Designing a nanobody against a Celeribacter phage head completion protein

The target is a phage head completion protein from Celeribacter, or possibly one domain of it: MRFDCKFAVFREVETGRDGMNEPVTEAQEIAKGWCAAASVSRERFDALGLSGTVEAVELVVGDAAALRDLRATDRVDLDGVSYRYVSQSARPEARRRFLNLIAVREVAA

The starting nanobody, numbered sequentially rather than by an antibody scheme: QVQLQESGGGLVQPGGSLRLSCAASGSISIFLEMGWYRQAPGKQREQVATISLDGKADYADSVKGRFTISRDNAKNTVYLQMNSLKPEDTAVYYCNAGGLRNNELLPKSWGQGTQVTVSS

Predicted starting complex, target first:
Amino acid sequence: MRFDCKFAVFREVETGRDGMNEPVTEAQEIAKGWCAAASVSRERFDALGLSGTVEAVELVVGDAAALRDLRATDRVDLDGVSYRYVSQSARPEARRRFLNLIAVREVAA
Amino acid sequence: QVQLQESGGGLVQPGGSLRLSCAASGSISIFLEMGWYRQAPGKQREQVATISLDGKADYADSVKGRFTISRDNAKNTVYLQMNSLKPEDTAVYYCNAGGLRNNELLPKSWGQGTQVTVSS
Repeated sequence: MRFDCKFAVFREVETGRDGMNEPVTEAQEIAKGWCAAASVSRERFDALGLSGTVEAVELVVGDAAALRDLRATDRVDLDGVSYRYVSQSARPEARRRFLNLIAVREVAA
Repeated sequence: QVQLQESGGGLVQPGGSLRLSCAASGSISIFLEMGWYRQAPGKQREQVATISLDGKADYADSVKGRFTISRDNAKNTVYLQMNSLKPEDTAVYYCNAGGLRNNELLPKSWGQGTQVTVSS
């Protein structure tokens, strides 16, 4: 498995309030590194109920504390392409060292 | 733009069961996290359960073992199976969902709610 893709994870963090007392947020990088990445299997794609307007990727990343607390609103950039975080799991037989992330985006956007 | 339609609430005796449904529709390419929240009179709205696109669920401690969340991605519908109901579960139950449009994450939308009343 080749770890030749770059990933970064961004989270919207409140930095102030506007004149209507609504939160103002900015994206902050909470993690980055190298990963192995691929489109999810056809079986996984179908199980997710996805249409052809959505792309799903699976990232293999090193297990780090910042990656264990990802949220559905977090953005995952993969080689400069933005995806939205879906879920994670420990890798079979390599758990505790690596995590498997699922993320999605619109293809036709 | 996003519409959420809850159904399945009602009056039930302690120990009974109900199944809530919430169908999501609108200009959304894909709904990501979906969930159920509840609010009793005079109390803050609290999370009951959430479910990710791939079916991973998170539950409030007060409902673990009694409630089960599930979703049907083809119908953009989330369900809450509520078993062993207690008077303390009496509340208006709201679903919510967020998703992508033009690769932007829209704010979560809320349904109008469905009343669940557990009383003898």

Every structure and outcome here is a computed prediction, untested by experiment.

1. The first mutant changes the nanobody's Ile30 to Phe, Glu33 to Ser and Asn102 to Trp. It scores far below the parent sequence, the best design so far, which is replaced only when a mutant beats it. In the parent, Ile30 rests against the target's Leu50 and Val54, Glu33 touches its Ala72, and the backbone of Asn102 hydrogen-bonds to its Glu106. The new rings may be too bulky, but the mutant cannot be placed reliably on the target, so that is a guess.

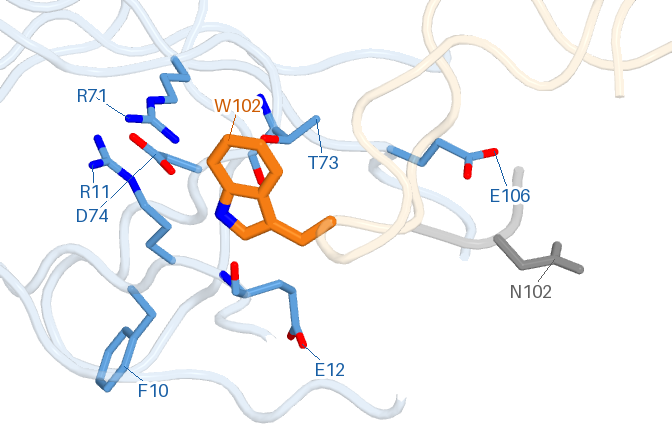
Asn102 to Trp, overlaid on the earlier pose near the target's Glu12, Thr73 and Glu106, with the old side chain gray, the new one orange and target residues blue. Here and below, any dashes link polar atoms that lie close in one sampled model; the description keeps to bonds found in a majority of the models.

2. With Asn103 to Arg and Leu105 to Thr, both in CDR3, predicted binding is much weaker. Arg103 keeps a backbone hydrogen bond and packing with the target's Glu106, but loses the bond Asn made to that residue's backbone. Thr105 hydrogen-bonds to the target's Arg84, where Leu lay against both Thr73 and Arg84. In this parent, the new bond apparently cannot repay the losses.

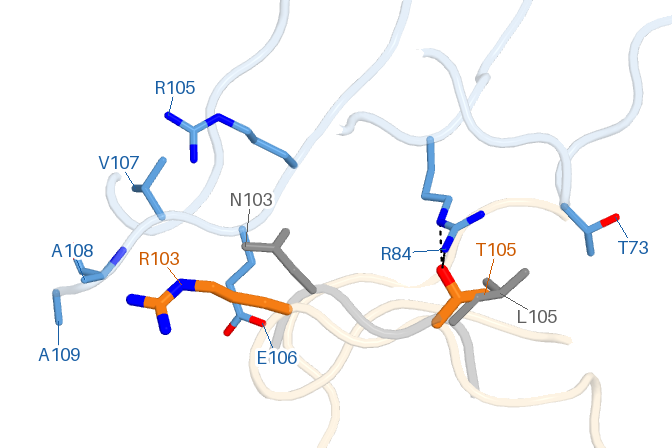
Asn103 to Arg and Leu105 to Thr, with the target's Thr73, Arg84 and Glu106.

3. Ser52 to Asp and Asp54 to Glu, in CDR2, come out behind in the prediction. Position 52 only grazes the target either way. The longer Glu54 keeps the hydrogen bond to the target's Ser87, and reaches its Leu48 and forms a salt bridge with its Arg44. However, it leaves the target's Val86, and the nanobody's Glu33 loses the target's Ala72. Those close contacts may matter more than the added charge pair.

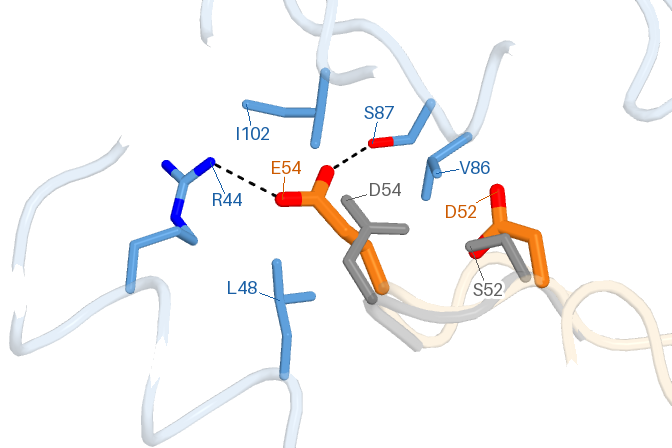
Asp54 to Glu and Ser52 to Asp, with the target's Arg44, Leu48, Val86 and Ser87.

4. Pairing Ser52 to Asp with Leu100 to Tyr is predicted to diminish binding sharply. Leu100, in CDR3, lies against the target's Arg84, whose long side chain offers a partly nonpolar surface. A rigid tyrosine ring may fit there less well, though no dependable binding pose emerges and Asp52 could also be responsible.

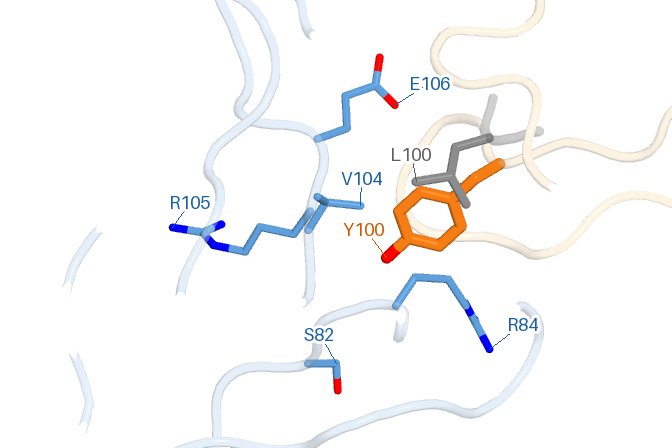
Leu100 to Tyr, with the target's Arg84, Val104 and Glu106.

5. The mutant with Ser52 to Gln and Asn102 to Gly is far inferior by the score. Ser52 sits at the edge of the target's Val86 and Ser87, where a longer side chain might be crowded. Glycine could in principle keep position 102's backbone bond to the target's Glu106, but it also loosens the loop. The mutant's placement is too uncertain to test either idea.

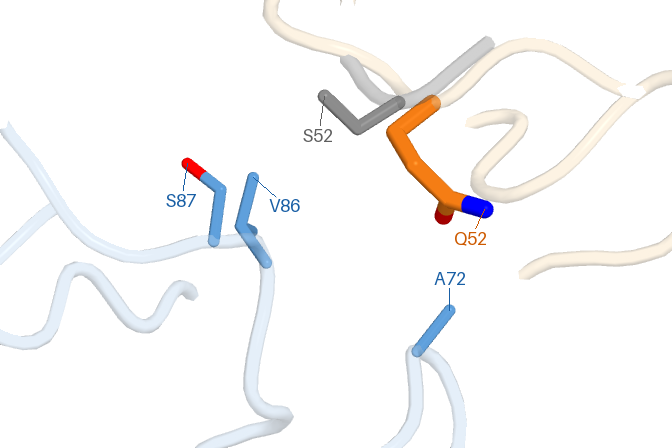
Ser52 to Gln, with the target's Ala72, Val86 and Ser87.

6. Ser29 to Arg in CDR1, together with Leu105 to Gly, scores far below the parent sequence. Ser29 touched and hydrogen-bonded to the target's Glu106, whereas Arg bonds to its Thr53 instead. Gly105 gives up Leu's packing on the target's Thr73 and Arg84. The nanobody's Asn103 gains contact with the target's Arg105, but framework Asn73 stops leaning on the target's Leu48. Losses at several separate places probably add up.

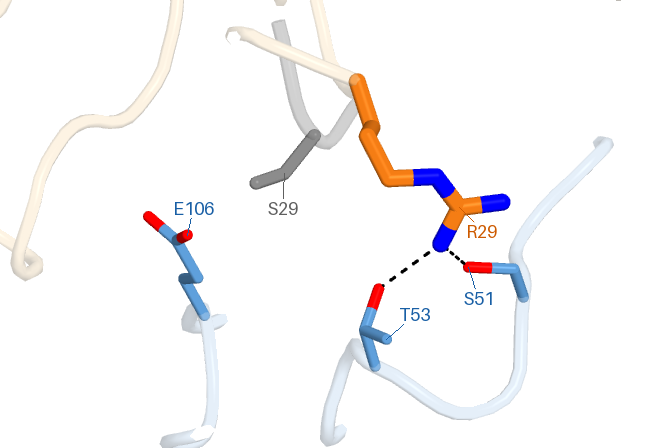
Ser29 to Arg, with the target's Ser51, Thr53 and Glu106.

7. Predicted binding is far weaker with Leu32 to Gly and Asp54 to Phe. Glycine removes the CDR1 side chain that rests on the target's Arg84. Phenylalanine cannot make Asp54's side-chain hydrogen bond to the target's Ser87, and it brings much more bulk beside Val86. Either could be costly, and the prediction finds no convincing arrangement of the two proteins.

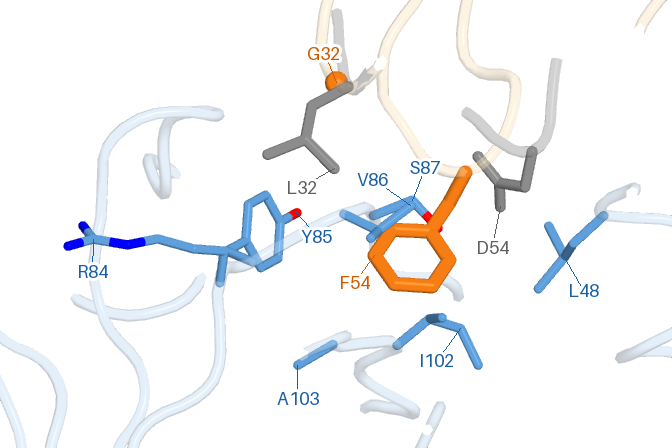
Asp54 to Phe and Leu32 to Gly, overlaid on the earlier pose beside the target's Arg84, Val86 and Ser87.

8. Ile28 to Val and Gly98 to Leu come out ahead in the prediction, and this mutant becomes the parent sequence. Position 28 in CDR1 has no lasting contact with the target before or after. Gly98 in CDR3 had none either, but Leu reaches the target's Ala72 and Thr73. Covering those small side chains without displacing an existing contact is the likeliest explanation, although the two substitutions were not tried separately.

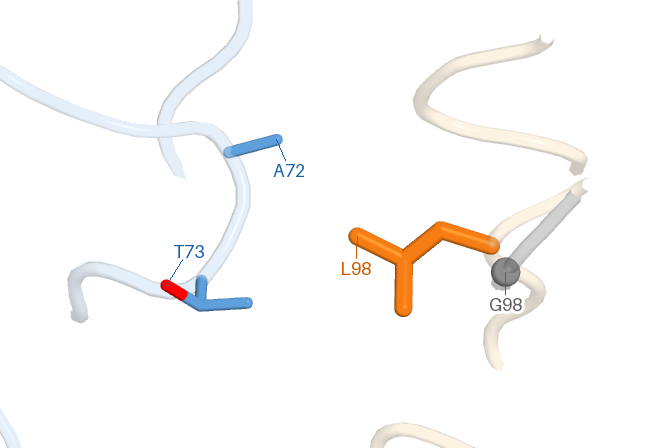
Gly98 to Leu, with the target's Ala72 and Thr73.

9. Combining Ser29 to Ile, Leu53 to Thr and Asn103 to Arg is predicted to diminish binding greatly. Ile cannot supply Ser29's side-chain hydrogen bond to the target's Glu106, and Asn103 bonded to that same residue. Thr offers less nonpolar surface than Leu53 did to the target's Val86. With no trustworthy pose, the blame cannot be divided.

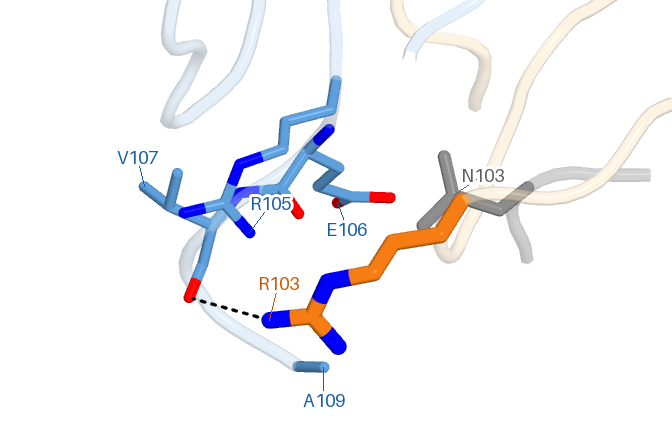
Asn103 to Arg, with the target's Arg105, Glu106 and Val107.

10. Glu33 to Leu with Ser52 to Trp leaves the mutant far behind in the prediction, and its position on the target is unresolved. Leu might seem a fair partner for the target's Ala72, which Glu33 touches, but Trp is a very large replacement for a serine beside the target's Val86 and Ser87. Asp, Gln and Trp at position 52 have all appeared in losing mutants, hinting at limited room.

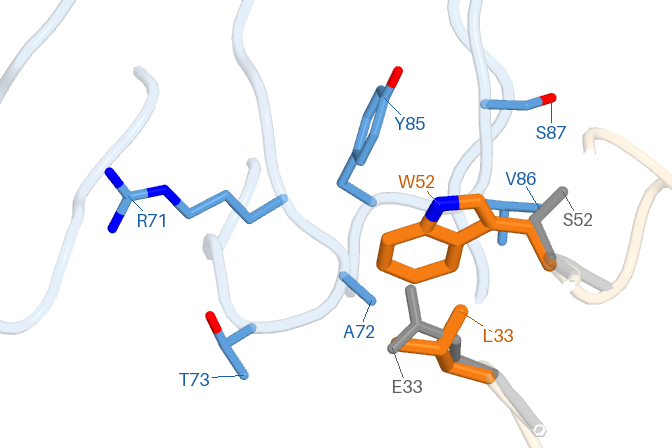
Ser52 to Trp and Glu33 to Leu, overlaid on the earlier pose near the target's Ala72, Val86 and Ser87.

11. Two CDR1 substitutions, Ile30 to Asp and Leu32 to Val, score well below the parent sequence. Asp puts a charge where Ile met the target's nonpolar Leu50 and Val54, and the shorter Val may fall short of the target's Arg84. Both are chemical inferences, since the mutant has no reliable pose.

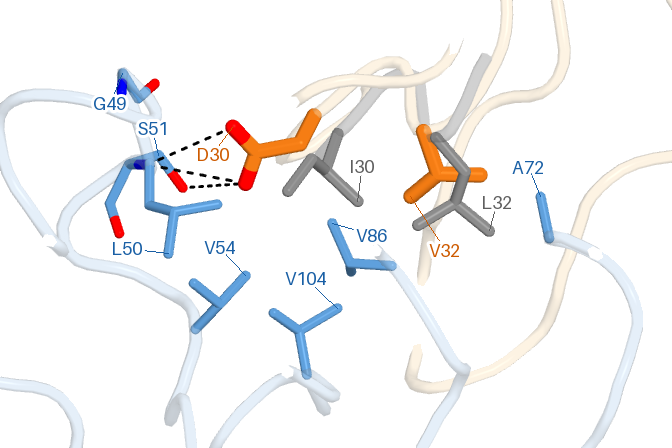
Ile30 to Asp and Leu32 to Val, with the target's Leu50, Val54 and Val86.

12. With Ser29 to Arg and Leu53 to Phe, the design is much inferior by the score. Arg29 touches the target's Thr53 and trades serine's hydrogen bond with Glu106 for a salt bridge. Phe53 keeps the target's Val86 and adds its Leu48 and Leu50, while the nanobody's Ile30 gains the target's Glu106. These contacts look favorable and do not explain the drop.

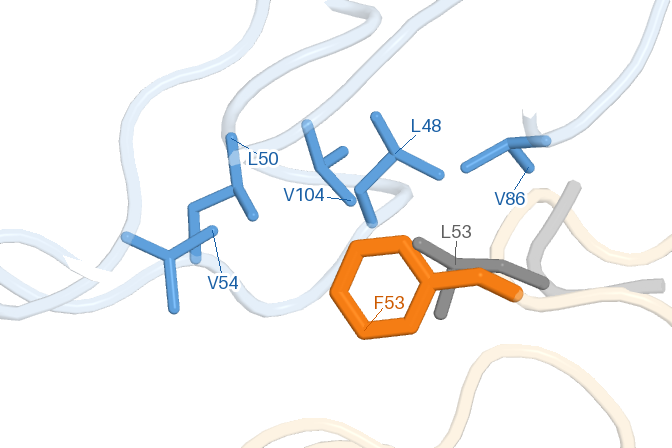
Leu53 to Phe, with the target's Leu48, Leu50 and Val86.

13. Val28 to Ile, Gly99 to Ala and Asn103 to Gly give weaker predicted binding. Positions 28 and 99 make no consistent contact with the target in either form. Gly103 retains a backbone hydrogen bond to the target's Glu106 but loses Asn's packing and second bond there. That loss is the most visible cost, and the nanobody's Ile30 newly touching the target's Val104 does not seem to offset it.

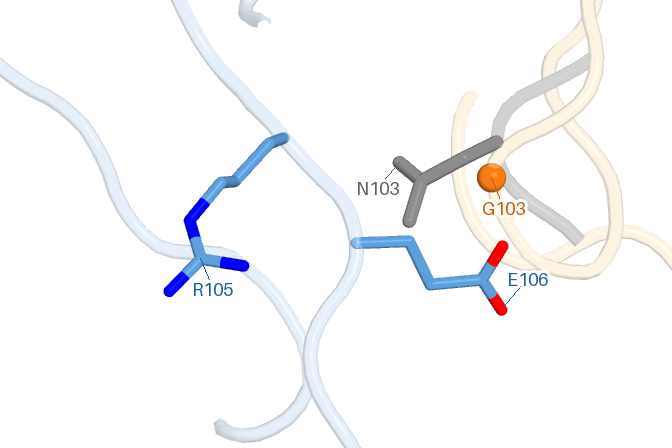
Asn103 to Gly, with the target's Arg105 and Glu106.

14. The mutant carrying Leu32 to Met, Asp54 to Tyr and Leu98 to Tyr scores far below the parent sequence. Met32 keeps the target's Arg84 and adds its Val104, and Tyr98 touches the same target residues as Leu. Tyr54 hydrogen-bonds to the target's Arg44 and lies against its Leu48, Ser89 and Ile102, abandoning Val86 and Ser87. As with Glu54, reaching outward may be a poor exchange for the original contacts.

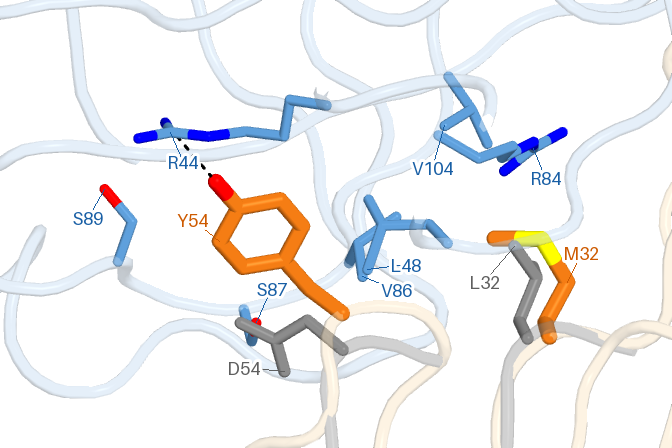
Asp54 to Tyr and Leu32 to Met, with the target's Arg44, Arg84, Val86, Ser87 and Val104.

15. Asn103 to Arg and Leu105 to Thr, made on the current parent sequence, are predicted to boost binding and are both carried forward. CDR3 rearranges. Arg103 leaves the target's Glu106 to form a salt bridge with its Asp77, a hydrogen bond to its Ser82 and a backbone bond to its Arg84, despite sitting against the like-charged Arg75. Thr105 withdraws from the target's Thr73 and Arg84 and just brushes Glu12. The nanobody's Ser29 and Asn102 lose some contact with the target's Glu106, but Leu100 spreads across the target's Val104, Arg105 and Glu106. The same pair lost in mutant 2, so its value depends on Val28, Leu98 or both. Perhaps Leu98, by covering the target's Thr73, frees the loop from relying on Leu105.

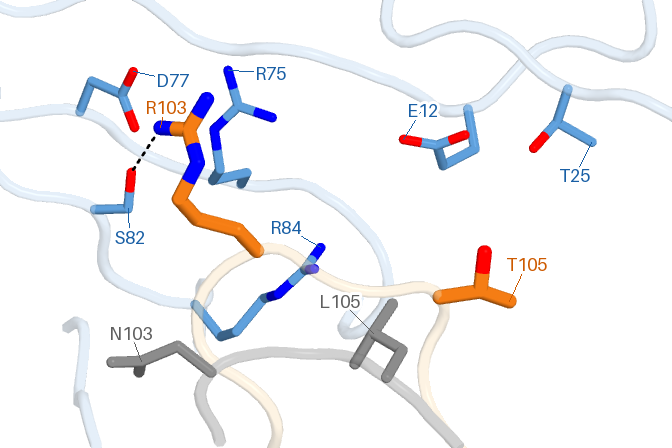
Asn103 to Arg and Leu105 to Thr, with the old nanobody overlaid on the new pose near the target's Arg75, Asp77, Ser82 and Arg84.

16. Ile30 to Leu and Asp54 to Gly come out far behind in the prediction. Leu30 only skims the target's Leu50, where Ile sat firmly, and Gly54 loses the packing on the target's Val86 and Ser87 and the bond to Ser87. The nanobody's Ser29 and Asn102 regain contacts with the target's Glu106, but Leu100 slips off the target's Arg84, Val104 and Arg105, which Arg103 now approaches with a like charge. Loosening CDR1 and CDR2 appears to unsettle CDR3 too.

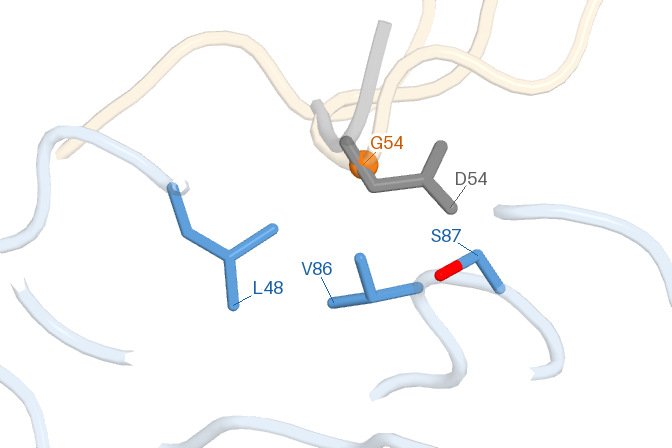
Asp54 to Gly, with the target's Leu48, Val86 and Ser87.

17. Three CDR3 substitutions, Gly99 to Ala, Leu106 to Pro and Lys108 to His, are superior by the score and enter the parent sequence. Positions 99 and 108 stay out of regular contact with the target. Pro106 keeps Leu's contact with the target's Arg84 but drops Thr73. The nanobody's Ser29 rests on the target's Glu106 again, and Arg103 no longer presses on the target's Arg75. Ala and Pro both restrict the backbone and may steady the loop, though none of the three can be credited alone.

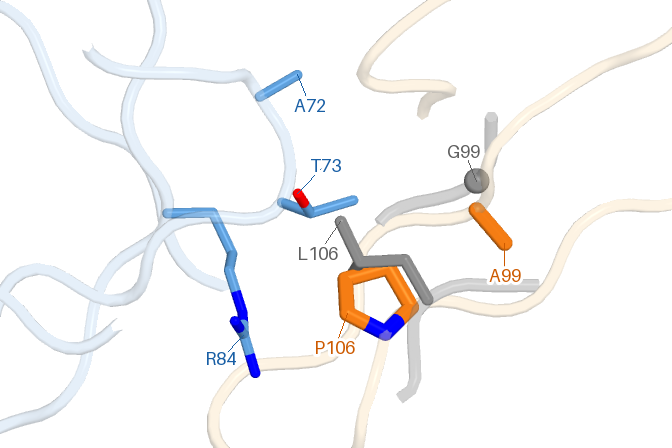
Leu106 to Pro and Gly99 to Ala, with the target's Ala72, Thr73 and Arg84.

18. With Leu98 to Val, Leu100 to Phe and Glu104 to Gly, predicted binding is much weaker. The shorter Val98 hardly reaches the target's Thr73, and Phe100 loses the target's Val104 while keeping its Arg84, Arg105 and Glu106. Gly104 preserves the backbone bond to the target's Arg84 but adds flexibility. Contacts also shift elsewhere: the nanobody's Ile30 gains the target's Val104 and Glu106, while Leu32 loses the target's Ala72 and Asn102 loses its Arg105. The two leucines probably fit this surface better than their replacements.

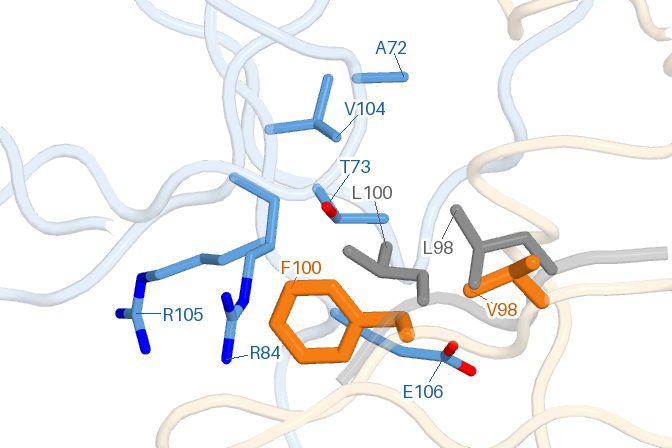
Leu100 to Phe and Leu98 to Val, with the target's Thr73, Arg84, Val104 and Glu106.

The best design is mutant 17, which scores far above the start and has a confidently predicted interface. It carries Ile28 to Val, Gly98 to Leu, Gly99 to Ala, Asn103 to Arg, Leu105 to Thr, Leu106 to Pro and Lys108 to His.

Its sequence: QVQLQESGGGLVQPGGSLRLSCAASGSVSIFLEMGWYRQAPGKQREQVATISLDGKADYADSVKGRFTISRDNAKNTVYLQMNSLKPEDTAVYYCNALALRNRETPPHSWGQGTQVTVSS

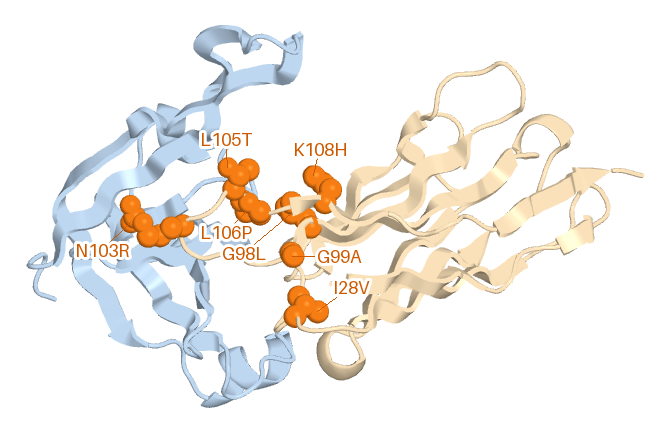
The whole final complex, with the target pale blue, the nanobody pale orange and side chains that differ from the start as orange spheres.

The predictions favor a binder built around the target's Arg84. The nanobody's Leu32, Leu100 and Pro106 surround it with nonpolar side chains, while CDR3 positions 101 to 104 make backbone hydrogen bonds to it. Leucine is favored at 98, against the target's Thr73, and at 100, where it also spans the target's Val104 to Glu106. Arg103 suits the target's Ser82 and Asp77 region, but helped only with Thr105 and once Val28 and Leu98 were in place. Its salt bridge does not persist in the final model, though its bond to Ser82 does.

Elsewhere, the predictions favor the original residues: the small, polar Ser29 and Asn102 at the target's Glu106, Leu53 on its Val86, and the short Asp54 against its Val86 and Ser87. Framework Asn73 keeps a hydrogen bond to the backbone of the target's Leu48. They disfavor new aromatic rings, glycine at contact positions, replacements for Ile30 or Ser52, and long side chains that leave a close partner for a distant one. Every mutant combined substitutions, so these are patterns rather than verdicts on single residues.